# Designing a minibinder for a DUF7508 domain

A small alanine sits on a loop of the target, with residues from two binder helices gathered around it. The target is a DUF7508 domain-containing protein from Actinomycetota, possibly shown here as a single domain.

Target sequence: MGIRLDKPWERLDSDSVSSLQAQLGVYQVADGDGNVLSVGYAGARHPFGIRSALEHEIRLHGKKATLFRYEFTSNYRSRWDELLMLHLHDHGQLPDHQRDEEGRVGRLSPN

Starting binder, 83 residues: SRAERERQRRMAHYAAVISEIEEIARAGLSEARARRELAPYVRTVKILAPQDRELFERFRRRLRRMPGPVFELFRRMLRRALQ

Structure prediction before any mutation:
């Protein structure tokens, strides 16, 4: 059984991002209507954890990226796969720029 | 405490560096592609090292023992970056 990231959305702006603790974890980014634009993780390549990853997301999506939510975890790869699997199950496709993950994620067992 | 959480965070980060480089090693990349994939981890370690020198030295000792050409390349890249 997978556990969705169902936390309240937070406003994605420079103050929110700069105040984040520099930890590893997973996140979702959405537009103002709550449509998910990215389901991502911050791993070892992100020297400031989720803060670094969200800075990249802002560059990727521009002004569309208005909301985010996150979970700190050292098990970010397993949790990321879980969130992708749930998204694919719930929406029938991953966010546009992440569709190349569908083959891998489709082999995972939902719930 | 804040200090304990920051140390735990850095420990987890170093462990993640090792784990992710092991994944790169299993991919069987050419040296040129491996170098490109490794560069972000060199940057991560450069940022972490001055924050806690004892943890960095523990990481270096573990890294010295990691086998294979990808870890050898990473050690060379890191040594050059820290000069």

Target A44 shares its loop with R45, H46, P47 and F48. Another target loop supplies Q21 to L24, and a helix supplies Y76 and R77. All structures and binding outcomes here are computed predictions, not measurements. Each step mutates the running best binder, and only improvements carry forward.

## Step 1

Problem: Is the variant with I to L at position 24 predicted to bind more tightly than the starting design?

Solution: Yes, and it becomes the running best. Neither side chain at this helix 1 position keeps hold of the target. Elsewhere, binder E37 gains a backbone hydrogen bond to target R45, while binder H13 leaves target A44. The benefit may be indirect.

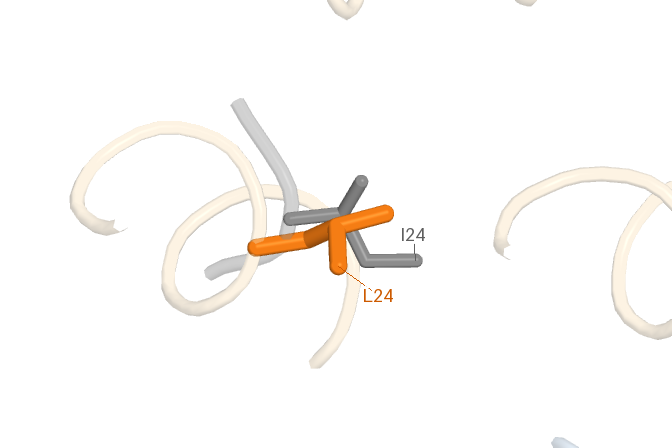
I to L at position 24, old side chain gray and new orange, with no target residue (otherwise blue) near enough to draw. Dashes in these pictures mark polar contacts in a single prediction; only those that persist from model to model count as bonds in the text.

## Step 2

Problem: Which way does predicted affinity move with E to S at position 20?

Solution: Sharply downward. Binder E20, on helix 1, rests against target A44 and Y76, hydrogen-bonding to Y76 and the A44 backbone. With serine, no reliable bound arrangement emerges. It is probably too short to bridge those partners.

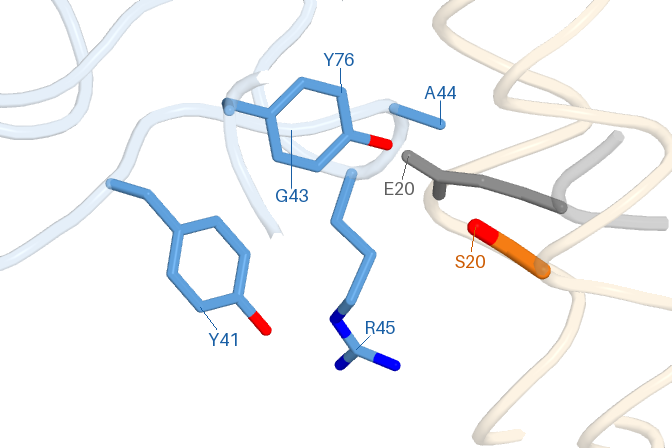
E to S at position 20, with target A44, R45 and Y76.

## Step 3

Problem: With R to I at position 9 and Y to I at position 41, where does predicted binding land relative to the running best?

Solution: Above it, so both mutations stay. On helix 1, binder I9 keeps the arginine's contact with target Q23 but loses its packing and hydrogen bond at A22. On helix 2, binder I41 keeps target A44 and releases R45. Binder E20 gains a salt bridge to that arginine, and binder T44 settles against target A44 and P47, although binder V17 leaves the alanine. Smaller nonpolar side chains may let the loop seat better, but neither mutation can be credited alone.

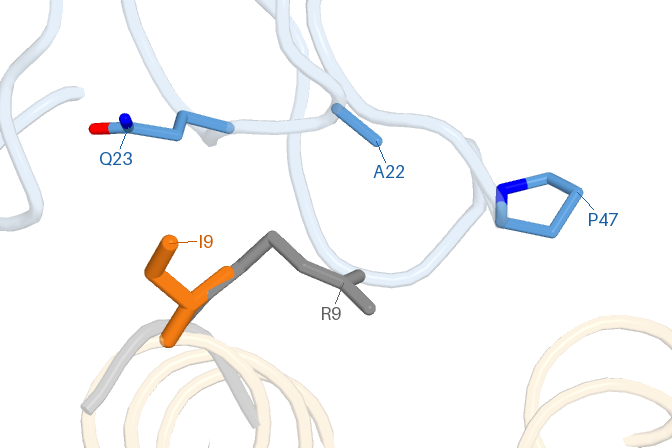
R to I at position 9, with target A22, Q23 and P47.

## Step 4

Problem: Is predicted binding better after E to L at position 20, or not?

Solution: It is far worse, and the binder cannot be placed with confidence. Leucine offers bulk but cannot reproduce the glutamate's hydrogen bonds to target A44 and Y76 or its salt bridge to R45. Packing alone seems insufficient here.

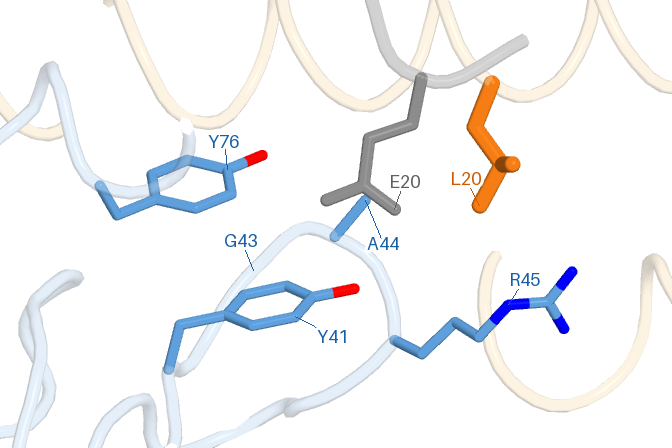
E to L at position 20, with target A44, R45 and Y76.

## Step 5

Problem: What happens to modelled binding with S to A at position 19?

Solution: It likely stays put, so binder S19 remains. Neither residue makes a lasting target contact from this spot on helix 1, which may be why the hydroxyl is dispensable.

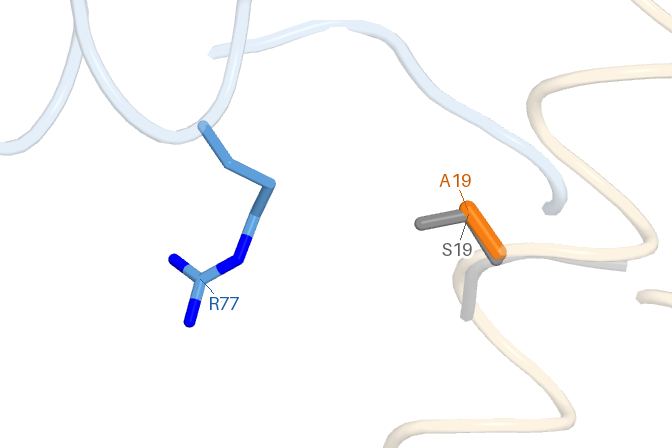
S to A at position 19, with target R77.

## Step 6

Problem: Is the variant with I to E at position 47 expected to bind more tightly than the running best?

Solution: No; predicted binding is weaker. Binder I47, on helix 2, lies against target P47 and F48, whereas glutamate keeps only P47. A charged group is probably a poor partner for these nonpolar rings.

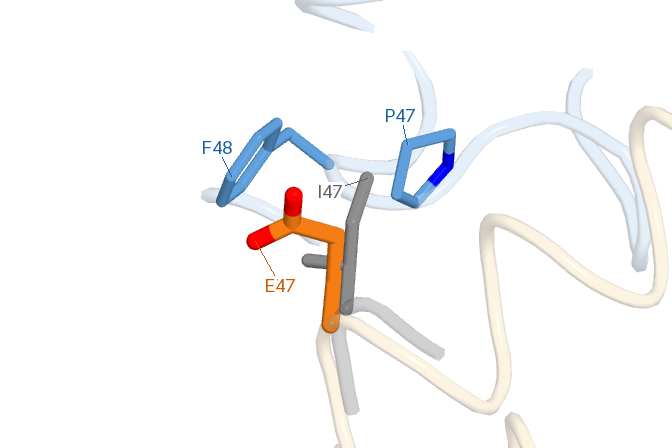
I to E at position 47, with target P47 and F48.

## Step 7

Problem: Which way does computed affinity move with I to V at position 41?

Solution: Downward. Binder I41 presses against target A44, while the shorter valine only grazes A44 and R45. Binder E20 also loses its hydrogen bonds to target A44 and Y76 and its packing against Y76. The extra carbon of isoleucine may help hold that network in position.

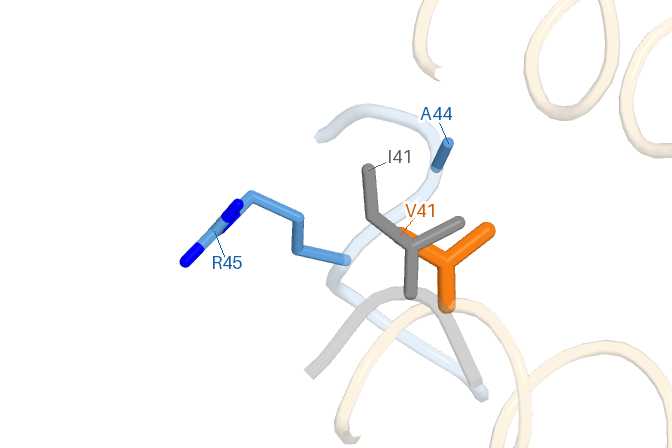
I to V at position 41, with target A44 and R45.

## Step 8

Problem: Where does S to Q at position 19 put predicted binding relative to the running best?

Solution: On par, so it is not kept. Serine has no stable target contact, and the longer glutamine merely brushes target Y76 and R77, apparently too lightly to matter.

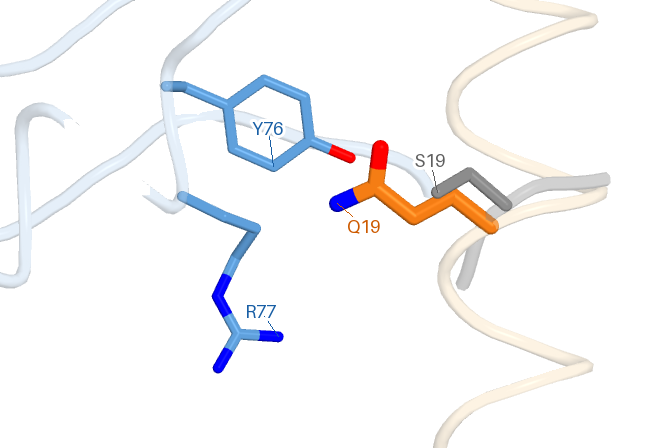
S to Q at position 19, with target Y76 and R77.

## Step 9

Problem: Is modelled binding better after I to L at position 9 and Q to R at position 51, or not?

Solution: It is worse. Binder L9 meets target Q23 as isoleucine does, while binder R51, on helix 2, loses the glutamine's faint touch on target F48. These small differences do not clearly explain the drop, and either mutation could be responsible.

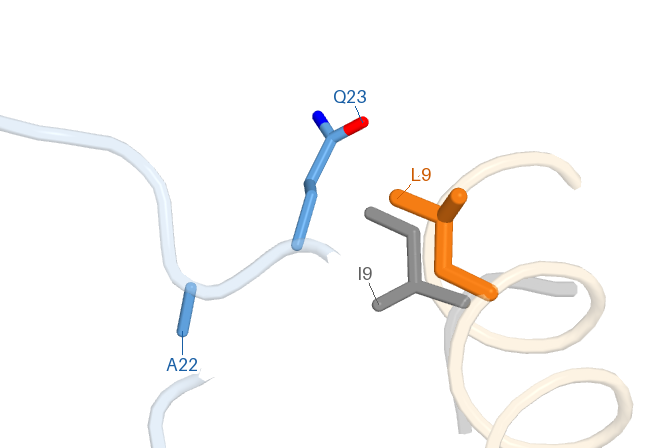
I to L at position 9, with target A22 and Q23.

## Step 10

Problem: What happens to predicted binding with E to D at position 20 and I to A at position 47?

Solution: It likely goes down. Binder D20 preserves the packing and hydrogen bonds with target A44 and Y76, but its salt bridge switches from R45 to R77. Binder E23 loses its own bridge to target R77, and binder E37 its backbone hydrogen bond to target R45. Meanwhile, binder A47 scarcely reaches target P47 and misses F48. Lost nonpolar contact, rearranged charge pairs or both could account for the decline.

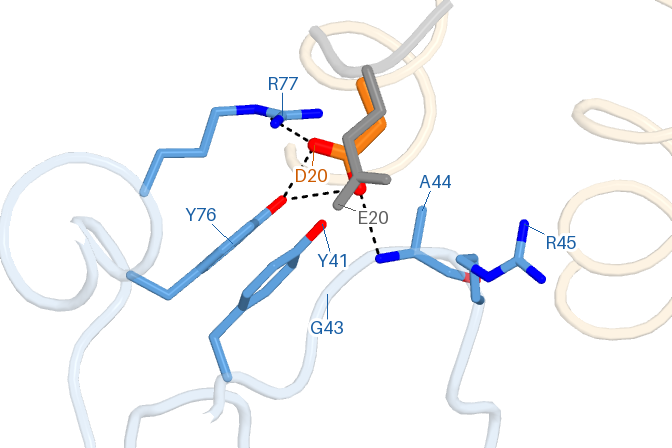
E to D at position 20, with target A44, R45, Y76 and R77.

## Step 11

Problem: Is the variant with A to L at position 16 predicted to bind more tightly than the running best?

Solution: No; predicted binding is far weaker. Binder A16, on helix 1, sits against target Y76, and leucine yields no dependable model of the complex. There is probably room for a methyl group here and little more.

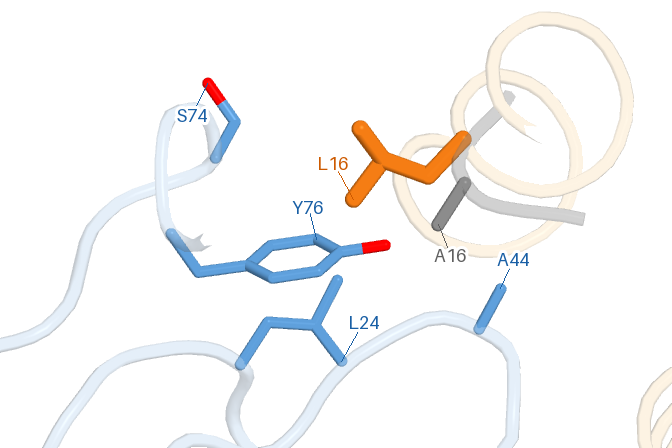
A to L at position 16, with target L24, A44, S74 and Y76.

## Step 12

Problem: Which way does expected affinity move with E to R at position 20?

Solution: Steeply downward. Binder R20 still touches target A44, but the glutamate's hydrogen bonds, salt bridge and packing against target Y76 disappear. Binder E37 also loses its backbone hydrogen bond to target R45. The new positive charge lies near target R77, so repulsion probably adds to the cost.

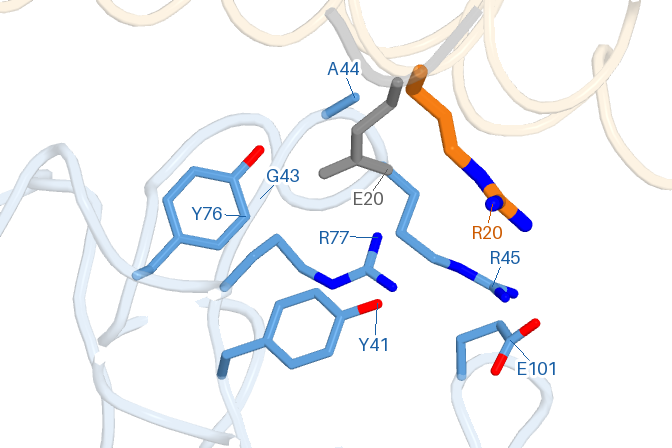
E to R at position 20, with target A44, R45, Y76 and R77.

## Step 13

Problem: With A to S at position 12 and P to I at position 40, where does computed binding land relative to the running best?

Solution: Below it. Binder position 12, on helix 1, skims target L24 and S74 either way, and position 40, on helix 2, stays against target R45. Binder E37 loses its backbone hydrogen bond to that arginine. Replacing proline might alter the local helix shape, but the two mutations cannot be separated.

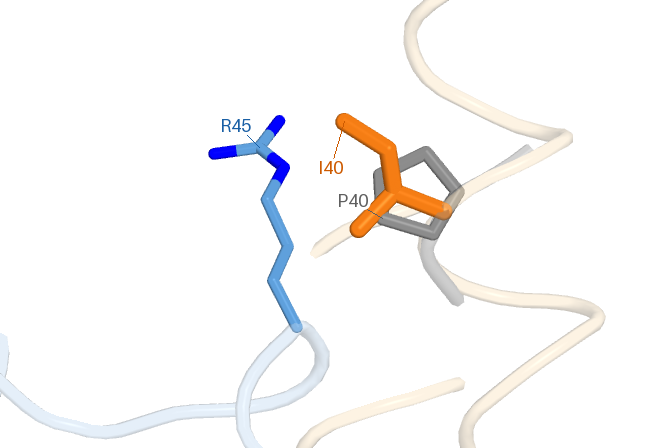
P to I at position 40, with target R45.

## Step 14

Problem: Is predicted binding better after A to E at position 12 and T to S at position 44, or not?

Solution: Not better; it is about unchanged, and neither is kept. Binder E12 only grazes target L24. On helix 2, binder S44 retains the threonine's hydrogen bond to the target A44 backbone and its contact with P47, but leans on R45 instead of A44. The binder shifts, bringing its V17 onto target A44 and its L48 onto target P47, while its E37 loses the backbone hydrogen bond. Gains and losses may cancel.

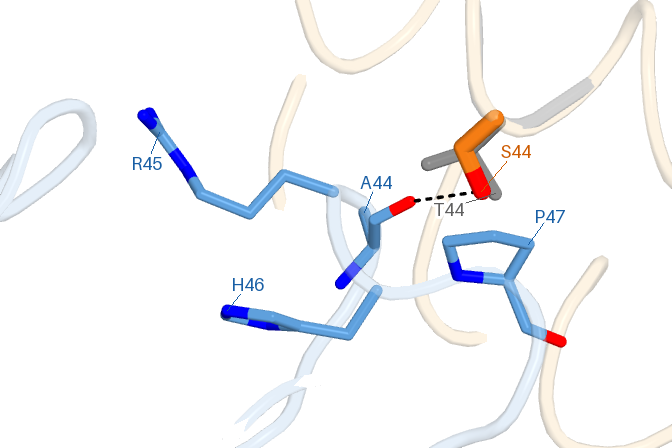
T to S at position 44, the old binder laid onto the new pose, with target A44, R45, H46 and P47.

## Step 15

Problem: What happens to modelled binding with E to Y at position 37?

Solution: It likely stays put, so binder E37 remains on helix 2. Tyrosine keeps the backbone hydrogen bond to target R45 and replaces the salt bridge with packing. That arginine also gains contact with binder I41 but loses its bridge to binder E20, and binder T44 stops packing against target A44. New packing around the arginine may offset the lost charge pairs.

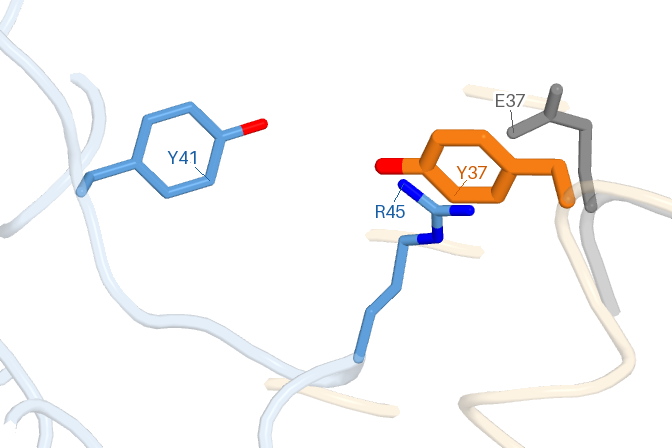
E to Y at position 37, with target Y41 and R45.

## Step 16

Problem: Is the variant with H to T at position 13 predicted to bind more tightly than the running best?

Solution: Yes, and it becomes the running best. Binder H13, on helix 1, rests on target L24, whereas threonine only brushes L24 and H46. New contacts appear elsewhere: binder I9 with target A22, binder V17 with target A44, and binder Q51 with target F48. Removing the ring plausibly lets both helices settle closer.

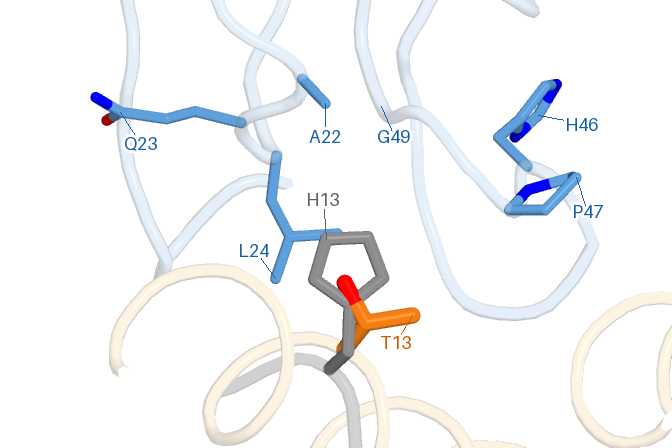
H to T at position 13, with target A22, L24, H46 and P47.

## Step 17

Problem: Which way does predicted affinity move with R to E at position 5?

Solution: Essentially nowhere, so binder R5 stays. Both residues make only glancing contact with target Q21 from helix 1, suggesting that charge matters little at this edge.

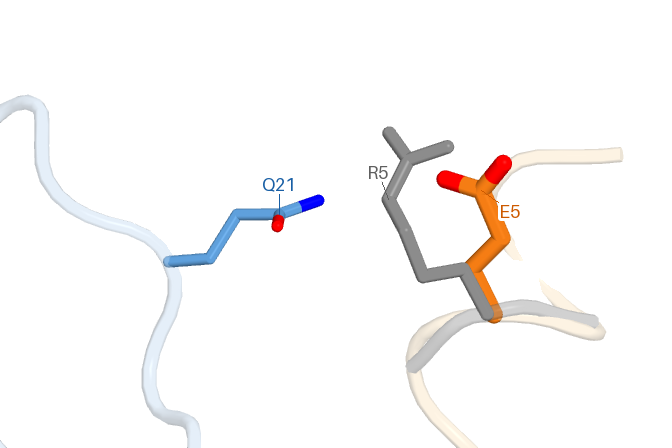
R to E at position 5, with target Q21.

## What this target wants

The overall best design carries R to I at position 9, H to T at position 13, I to L at position 24 and Y to I at position 41. It is predicted to bind far better than the start, with a confidently modelled interface.

Final binder: SRAERERQIRMATYAAVISEIEELARAGLSEARARRELAPIVRTVKILAPQDRELFERFRRRLRRMPGPVFELFRRMLRRALQ

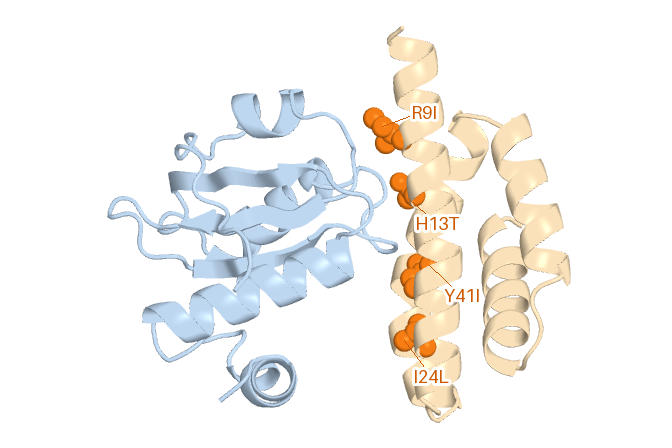
The final complex, target pale blue and binder pale orange, with side chains that differ from the start as orange spheres.

The predictions favor an acidic anchor at binder position 20, hydrogen-bonding to target Y76 and the A44 backbone. Glutamate serves well, while serine, leucine and arginine are very costly. Aspartate keeps those bonds but appears only in a double mutant predicted to be weaker.

Around that anchor, they favor a close fit from the binder: alanine rather than leucine at 16, threonine rather than histidine at 13, and isoleucine rather than valine at 41. Binder position 47 is best kept sizeable and nonpolar against target P47 and F48.

The binder completes the modelled interface with I9 against target A22 and Q23, V17 and T44 at target A44, E37 and P40 at target R45, E23 paired with target R77, and Q51 against target F48. Binder positions 5 and 19 tolerate the mutations tried. Above all, the predictions argue against added bulk at binder position 16, loss of the acid at 20 and an acid at 47.